# Shaping a minibinder against deoxyuridine 5'-triphosphate nucleotidohydrolase

An arginine stands on a strand of the target, flanked by acidic residues and close to a helix rich in alanine. This meeting of charged and nonpolar surfaces, on deoxyuridine 5'-triphosphate nucleotidohydrolase, is the site for a 64-residue helical minibinder.

Target sequence: MFDSGAAVAAALSAAGADLDDAQRQPNGVDLTVDALFEQAEPGRLGRDGKRVGERRELEPRGDCYRLERGSYVVRYGEPVRIPDERIGFVLPRSTLLRNACTLDTAVWDAGYEGVGEGRLDVGHPIEIEPGARIAQLVLAEADHDGTYDGAYQQENL

Starting binder: NAAYYRRQLREAKRYIRGAIKYFRKLNGEDAPIDVDEIVDLTVRQFSLFSEAEVRRLVLAALRS

Folding the sequences together gives this model.
Amino acid sequence: MFDSGAAVAAALSAAGADLDDAQRQPNGVDLTVDALFEQAEPGRLGRDGKRVGERRELEPRGDCYRLERGSYVVRYGEPVRIPDERIGFVLPRSTLLRNACTLDTAVWDAGYEGVGEGRLDVGHPIEIEPGARIAQLVLAEADHDGTYDGAYQQENL
Amino acid sequence: NAAYYRRQLREAKRYIRGAIKYFRKLNGEDAPIDVDEIVDLTVRQFSLFSEAEVRRLVLAALRS
Repeated sequence: MFDSGAAVAAALSAAGADLDDAQRQPNGVDLTVDALFEQAEPGRLGRDGKRVGERRELEPRGDCYRLERGSYVVRYGEPVRIPDERIGFVLPRSTLLRNACTLDTAVWDAGYEGVGEGRLDVGHPIEIEPGARIAQLVLAEADHDGTYDGAYQQENL
Repeated sequence: NAAYYRRQLREAKRYIRGAIKYFRKLNGEDAPIDVDEIVDLTVRQFSLFSEAEVRRLVLAALRS
């Protein structure tokens, strides 16, 4: 079962989000762009450790980011707290897809709290204003074996 | 267990405050809060608590 938009909005507001009415959807809440990054250095995934490569924050030119084809990291504008017995998914808005762009997300586990990040894949040049709605968070019921205790807990808060 | 109960109680109170904040922003600070809706949202989220317990928590949050 997926939560209603009101239930998702309550969870985000409990985490400190200040949501606009336009962000509420029937079964989710839209997430906005806070920052965009390009990867600048290699990362590493080892069997016993990991490192996110260094990245460079983009600056908007005038009132928007003007993105060329490529891959970027997005930081969303909203703090989230994934409740117990829930799992979070973030999917791109249809307008992003209709402009040949997409977002990839990891699963957001129960107990994760932070301002999350995703990968923005730009298939064709696009203009994105800071604060534009680009994604939607949905929450599904999940029987989980524990709560999030990973490296990104409390990130960007 | 008592520690689990206290954690769930804290999380439920935080959730209730978030719901109140959200609906006040949505409907206006002076609009009446739909207690039944917040109770319904909260009981679906927190299976440890009965509807009556959640209702008491919601009403307490509105009095403060």

Every structure and binding outcome here is computed, not measured.

The binder's first helix spans the site. Its Arg7 and Gln8 meet target Asp84, its Glu11 pairs with target Arg81, and its Arg14 pairs with target Glu113, while its Tyr15 and Tyr22 lie against the alanine-rich helix. The second helix contributes Leu41 and Gln45. Each step mutates the best design so far, called the incumbent.

## Y15F

What happens when Y15F removes a hydroxyl from the first helix? The result is a far poorer predicted binder. Binder Tyr15 rests on target Ala10 and Ala11, whereas the variant cannot be placed reliably. Since phenylalanine keeps the ring, the hydroxyl probably matters.

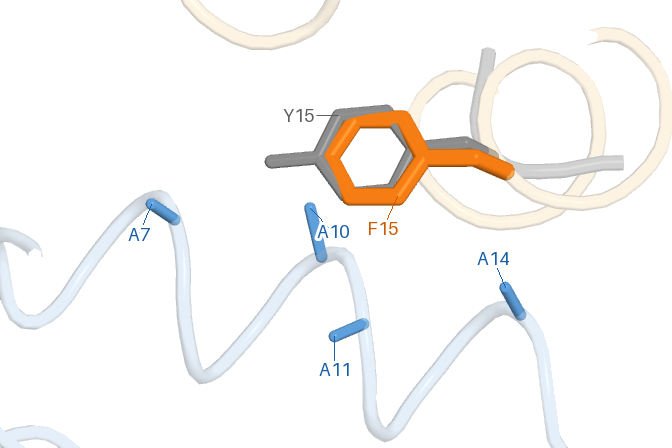
Y15F beside target Ala7, Ala10, Ala11 and Ala14, with the old side chain gray, the new one orange and target residues blue. Only one of the repeated predictions is pictured each time, with dashes for its possible hydrogen bonds; the text follows the consensus of the predictions, so the two can differ.

## Q45M+V58T

How does Q45M+V58T, in the second and third helices, fare? It gives a far better predicted binder and becomes the incumbent. Binder Gln45 touches target Pro83 and hydrogen-bonds to the Asp84 backbone; Met45 gives up that bond and lies against both Pro83 and Arg86. A flexible nonpolar chain plausibly suits the proline ring and arginine stem. Position 58 has no lasting target contact either way, but neither mutation is tested alone.

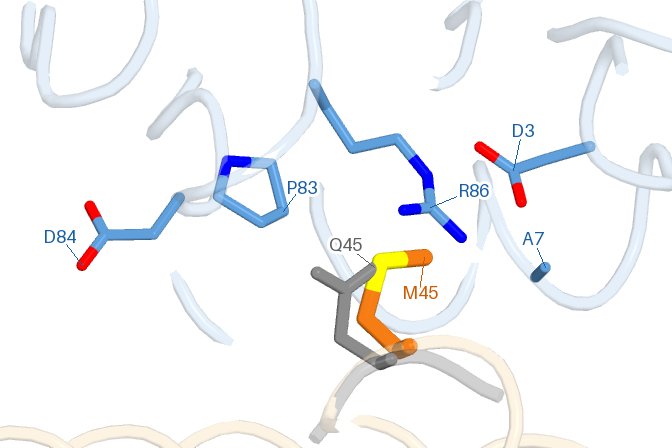
Q45M with target Pro83, Asp84 and Arg86.

## Y15E+R44Q

What follows from adding an acid and removing a base with Y15E+R44Q? This is a much poorer predicted binder. In the incumbent, Tyr15 adds a hydrogen bond to the target's Ala7 backbone to its packing, and the backbone of binder Arg44 bonds to target Arg86. The variant has no dependable pose; a carboxylate among alanines is a likely liability.

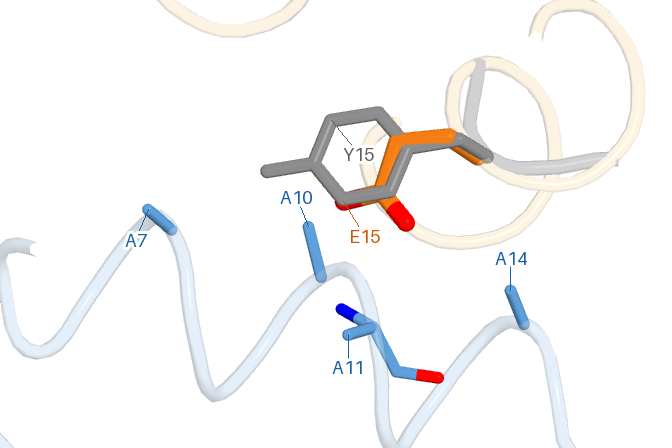
Y15E laid onto the incumbent's pose, near target Ala7, Ala10 and Ala11.

## Y15I+L26F

And if both replacements are hydrophobic, as in Y15I+L26F? A far poorer predicted binder results. Binder Ile15 keeps target Ala11 but loses Ala10 and the Ala7 bond, while binder Arg14 loses its links to target Glu113 and the Ala14 backbone. Binder Phe26 adds target Arg24 to leucine's Asp21 contact. Hydrophobicity alone seems insufficient at position 15.

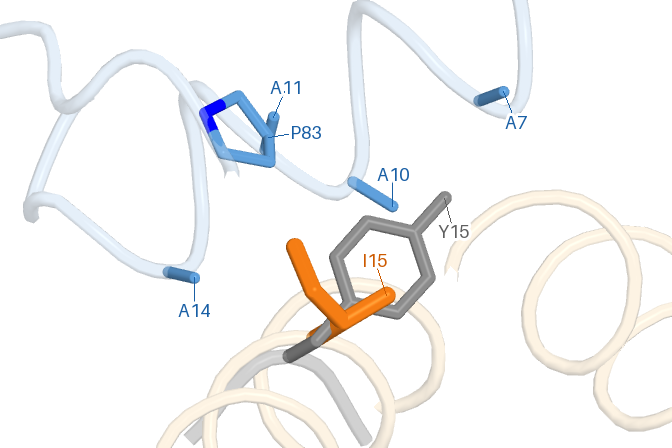
Y15I among target Ala7, Ala10, Ala11, Ala14 and Pro83.

## E11K+S47L

What does E11K+S47L, a charge reversal plus a loop change, do? It makes a much poorer predicted binder. Binder Glu11's salt bridge with target Arg81 disappears, and Lys11 pairs with target Asp84 instead. The acid may be needed to offset binder Arg7 and Arg14, both near Arg81. Binder Leu47 also loses serine's faint contact with target Glu85.

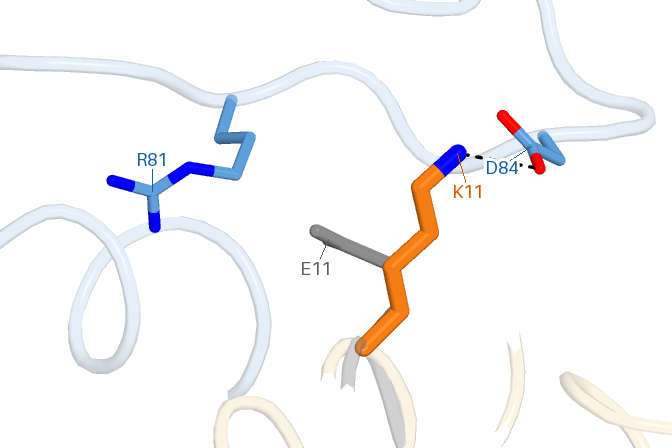
E11K with target Arg81 and Asp84.

## Y15V+A19Q

How does the first helix take Y15V+A19Q? The variant is a far poorer predicted binder, with no trustworthy placement. Valine lacks tyrosine's reach and hydroxyl, and glutamine adds polar bulk where binder Ala19 grazes target Ala10. Either could be responsible.

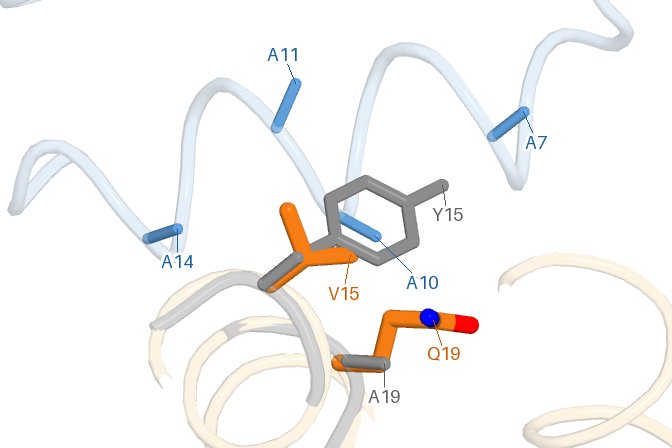
Y15V+A19Q overlaid on the incumbent's pose, by target Ala7, Ala10, Ala11 and Ala14.

## Y4H+K21E

Where does Y4H+K21E leave the design? It is about as good a predicted binder as before, and the incumbent stays. Binder Tyr4 only brushes target Glu85, and His4 makes no steady contact. Binder Lys21 skims target Ser13, Gly16 and Ala17, while Glu21 skims only Ser13. These first-helix positions apparently have little to lose in this design.

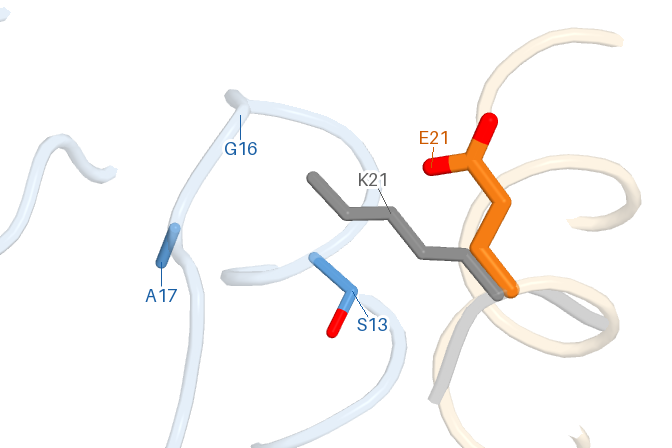
K21E near target Ser13, Gly16 and Ala17.

## G18L

What if G18L gives a first-helix glycine a side chain? The design becomes a far poorer predicted binder. Binder Gly18 lightly touches target Ala10, Ser13 and Ala14, and the leucine variant finds no convincing pose. Glycine probably lets the helices approach more closely than leucine allows.

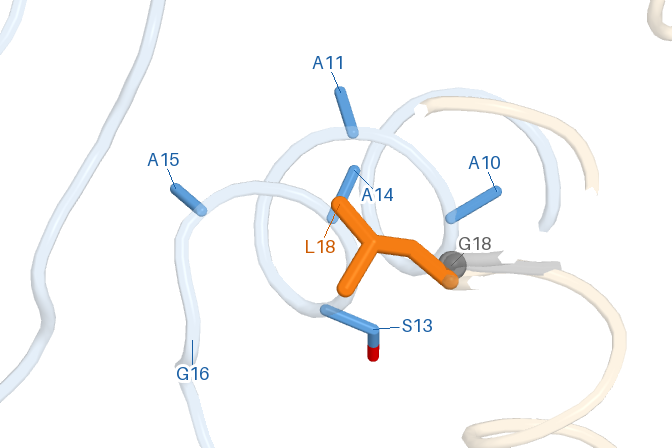
G18L superimposed on the incumbent's pose, facing target Ala10, Ser13 and Ala14.

## S47P

What comes of putting proline in the loop with S47P? It yields a better predicted binder, the new incumbent. Binder Ser47 grazes target Glu85, whereas Pro47 has no steady partner. Elsewhere, binder Lys21 and Lys25 gain hydrogen bonds to the backbones of target Gly16 and Leu19, respectively. Proline may stiffen the loop, but its own contacts do not explain the gain.

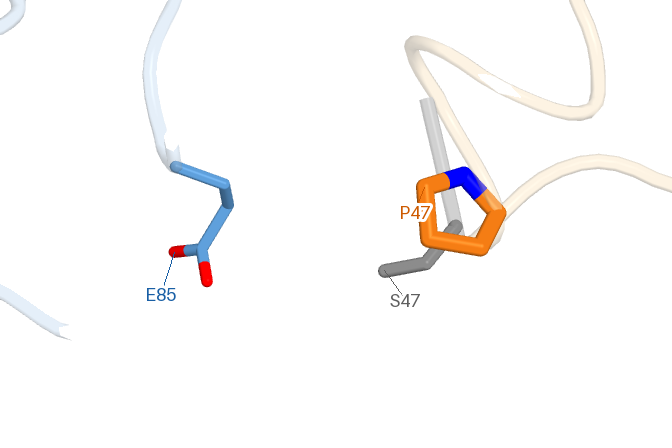
S47P beside target Glu85.

## K25N+L26K

How does the end of the first helix respond to K25N+L26K? The pair makes a better predicted binder and is carried forward. Binder Lys25 forms salt bridges with target Asp18 and Asp20 and bonds to the Leu19 backbone; Asn25 merely brushes Asp18 and Leu19. However, binder Lys21 now pairs with target Asp18 and rests on Ser13. Binder position 26 moves from target Asp21 to Arg24, despite the like charges. Lys21's new role may compensate for the lost bonds.

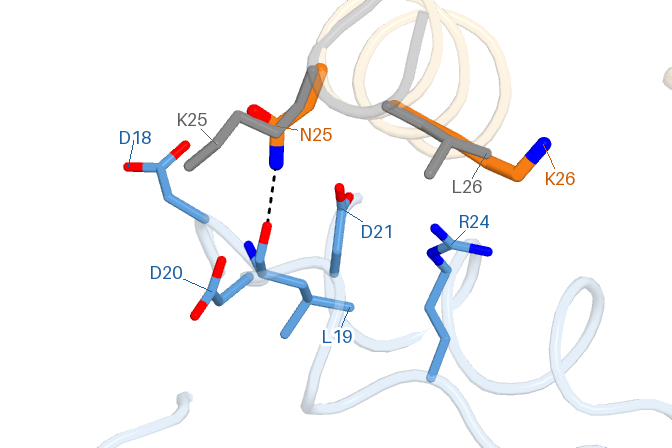
K25N+L26K with target Asp18, Leu19, Asp20, Asp21 and Arg24.

## L41A

What is the effect of L41A, which shortens a second-helix side chain? It leaves a far poorer predicted binder. Binder Leu41 covers target Ala6 and Ala7, and Ala41 holds neither. With such short side chains on the target, the binder evidently has to supply the reach here.

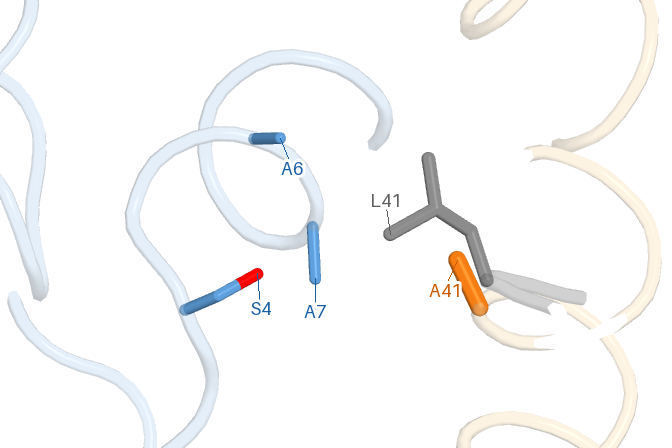
L41A opposite target Ser4, Ala6 and Ala7.

## K26V

Does K26V change the picture? The variant is a comparable predicted binder, so the incumbent remains. Binder Val26 lies against target Asp20 and Asp21 instead of Arg24. Binder Tyr22 loses target Ala6, and binder Arg7 is no longer close to target Arg81. Reduced repulsion may balance the altered packing.

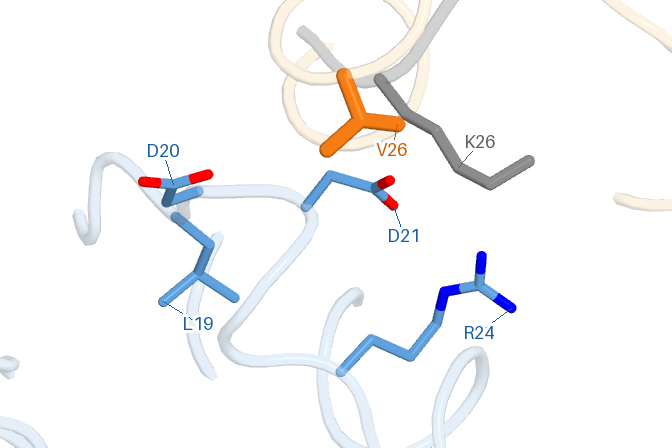
K26V near target Asp20, Asp21 and Arg24.

## Y4F+N25D

What about Y4F+N25D, at opposite ends of the first helix? Together they give a much poorer predicted binder. Binder Phe4 loses a glancing contact with target Glu85, and binder Asp25 puts a negative charge near target Asp18, where asparagine is neutral. Repulsion is the likelier cause, though it is not isolated. New packing of binder Arg14 against target Arg81 does not make up the loss.

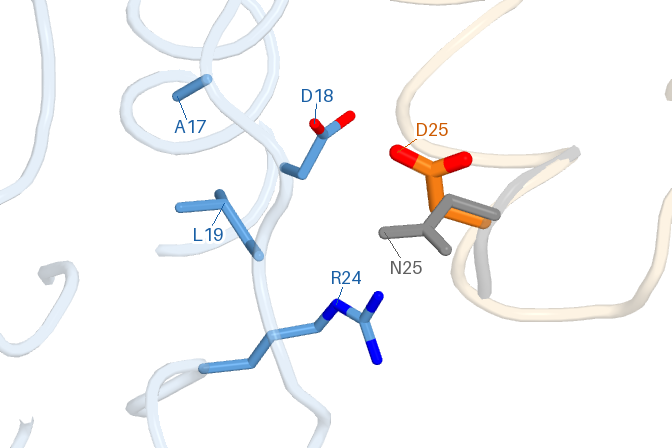
N25D with target Ala17, Asp18, Leu19 and Arg24.

## E11D+G18Y

How do a shorter acid and an added ring, E11D+G18Y, perform? The outcome is a far poorer predicted binder, whose pose is uncertain. Binder Asp11 may fall short of target Arg81, and binder Tyr18 probably crowds the target helix, as leucine seems to.

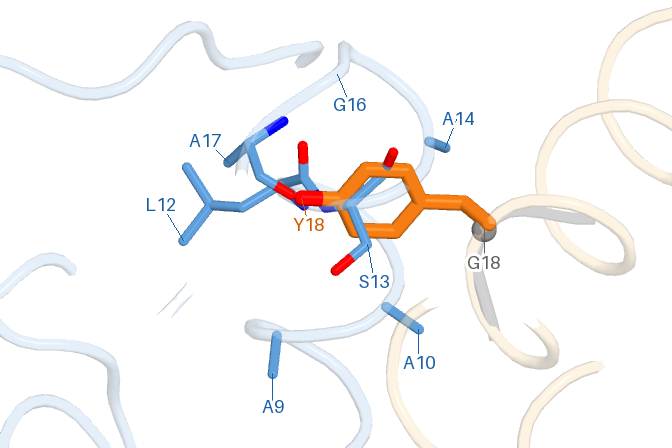
G18Y placed on the incumbent's pose, by target Ala10, Ser13 and Ala14.

## K26G

What happens when K26G removes the side chain altogether? This is a poorer predicted binder. Binder Gly26 gives up target Arg24 and scarcely reaches Asp21. Binder Tyr22 loses target Ala6, but that also happens with valine at no clear cost. Lost packing at position 26, or glycine's tendency to loosen helices, fits better.

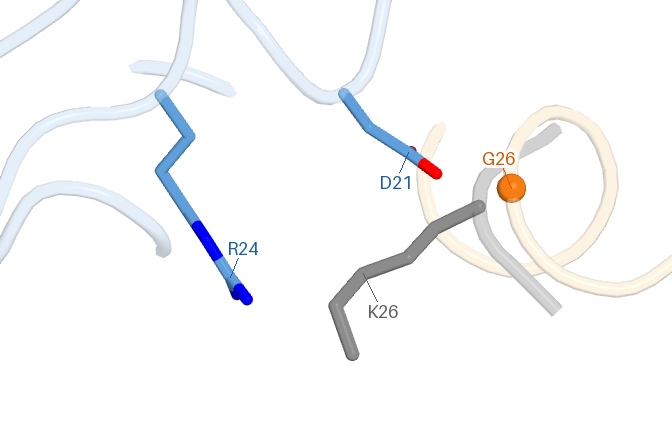
K26G beside target Asp21 and Arg24.

## Y15E+K21R

Where does Y15E+K21R lead? It produces a far poorer predicted binder that cannot be positioned with confidence. Arginine could in principle preserve binder Lys21's salt bridge with target Asp18, so suspicion falls on the loss of binder Tyr15's ring and hydrogen bond.

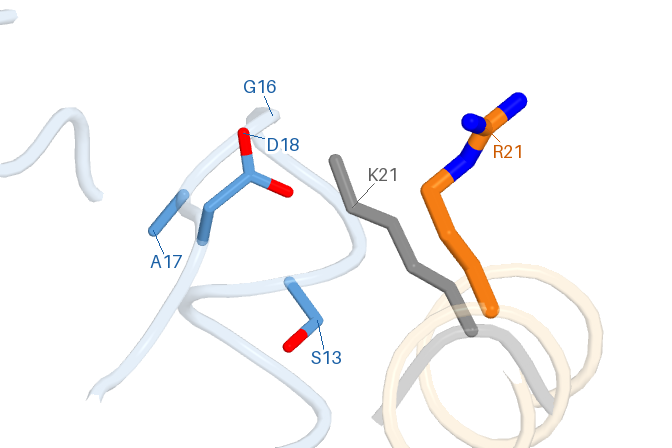
K21R laid over the incumbent's pose, near target Ser13 and Asp18.

## Y4K+E51P

How does Y4K+E51P, in the first and third helices, compare? It is a roughly equivalent predicted binder and is not kept. Binder Lys4 brushes target Glu85 as tyrosine does, and position 51 has no persistent target contact before or after. Both appear peripheral.

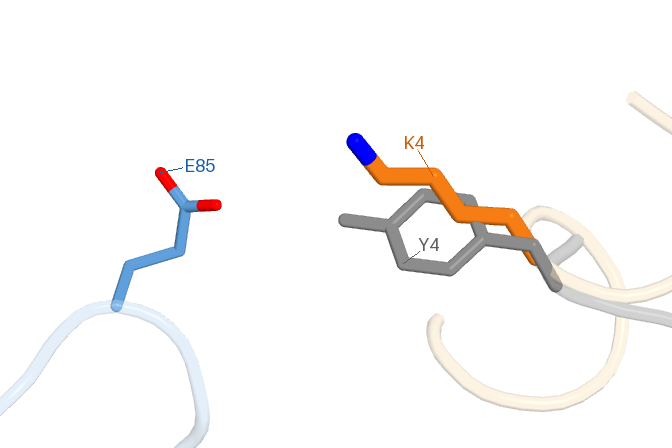
Y4K next to target Glu85.

## Y4N+K21L

What does Y4N+K21L bring? A poorer predicted binder emerges. Binder Asn4 loses the light touch on target Glu85, while binder Leu21 forfeits the salt bridge with target Asp18 and only grazes Ser13. The earlier tolerance of K21E comes before that bridge forms, which suggests that a position's value can shift as its neighbors change.

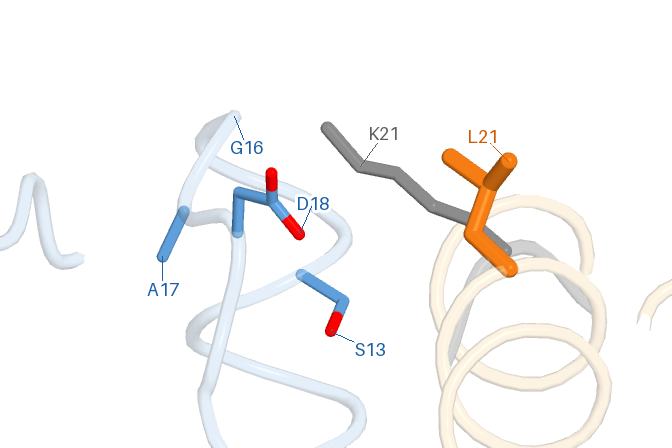
K21L with target Ser13, Gly16, Ala17 and Asp18.

## G18D+N25P

What results from placing aspartate and proline in the first helix with G18D+N25P? The variant is a much poorer predicted binder, without a reliable pose. Aspartate adds bulk and charge where binder Gly18 approaches the target helix. Proline, replacing an asparagine that skims target Asp18 and Leu19, may distort the binder's helix. Their effects cannot be separated.

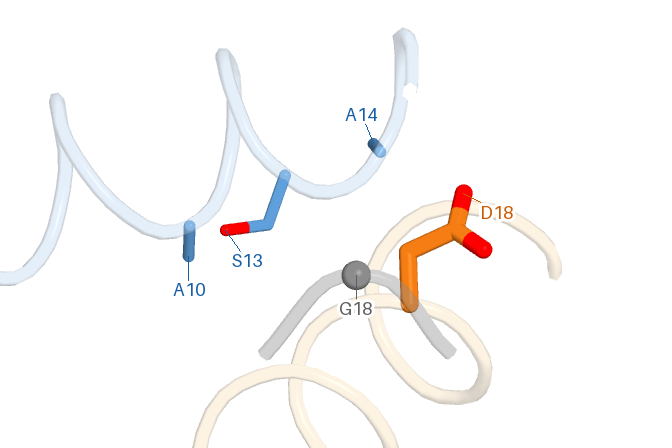
G18D facing target Ala10, Ser13 and Ala14.

## The design with Q45M+V58T+S47P+K25N+L26K

The overall best design carries these mutations. It is a far better predicted binder than the start, and its interface is modelled with confidence.

Final sequence: NAAYYRRQLREAKRYIRGAIKYFRNKNGEDAPIDVDEIVDLTVRMFPLFSEAEVRRLTLAALRS

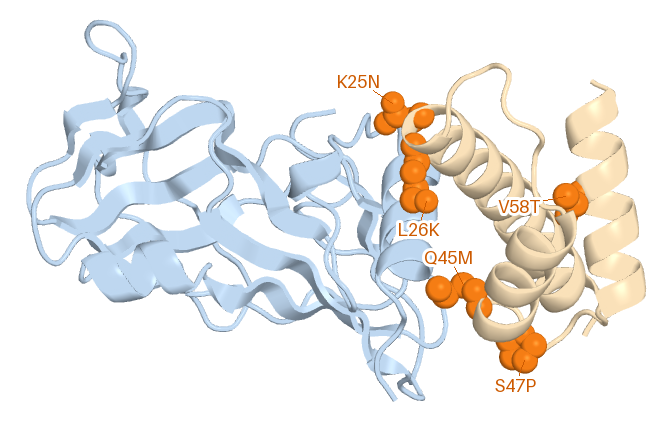
The whole final complex, with the target pale blue, the binder pale orange and side chains that differ from the start as orange spheres.

## What this target wants from a binder

Against the target's alanine-rich helix, the predictions favor binder Tyr15 for its ring and hydroxyl, Gly18 for a close approach, and Leu41 for nonpolar reach. They also favor Met45 against target Pro83 and Arg86, though it is seen only alongside Thr58, and proline at loop position 47.

Among the charges, the favored arrangement pairs binder Glu11 with target Arg81, and binder Arg7, Arg14 and Lys21 with target Asp84, Glu113 and Asp18, respectively. Binder Gln8, Tyr22 and the Arg44 backbone complete the modelled interface, along with position 26, where lysine and valine do similarly.

The predictions argue against replacing binder Tyr15, enlarging position 18, shortening Leu41 or putting glycine at 26. Less directly, because the evidence comes from paired mutations, they disfavor a positive charge at binder position 11 and a negative one at 25.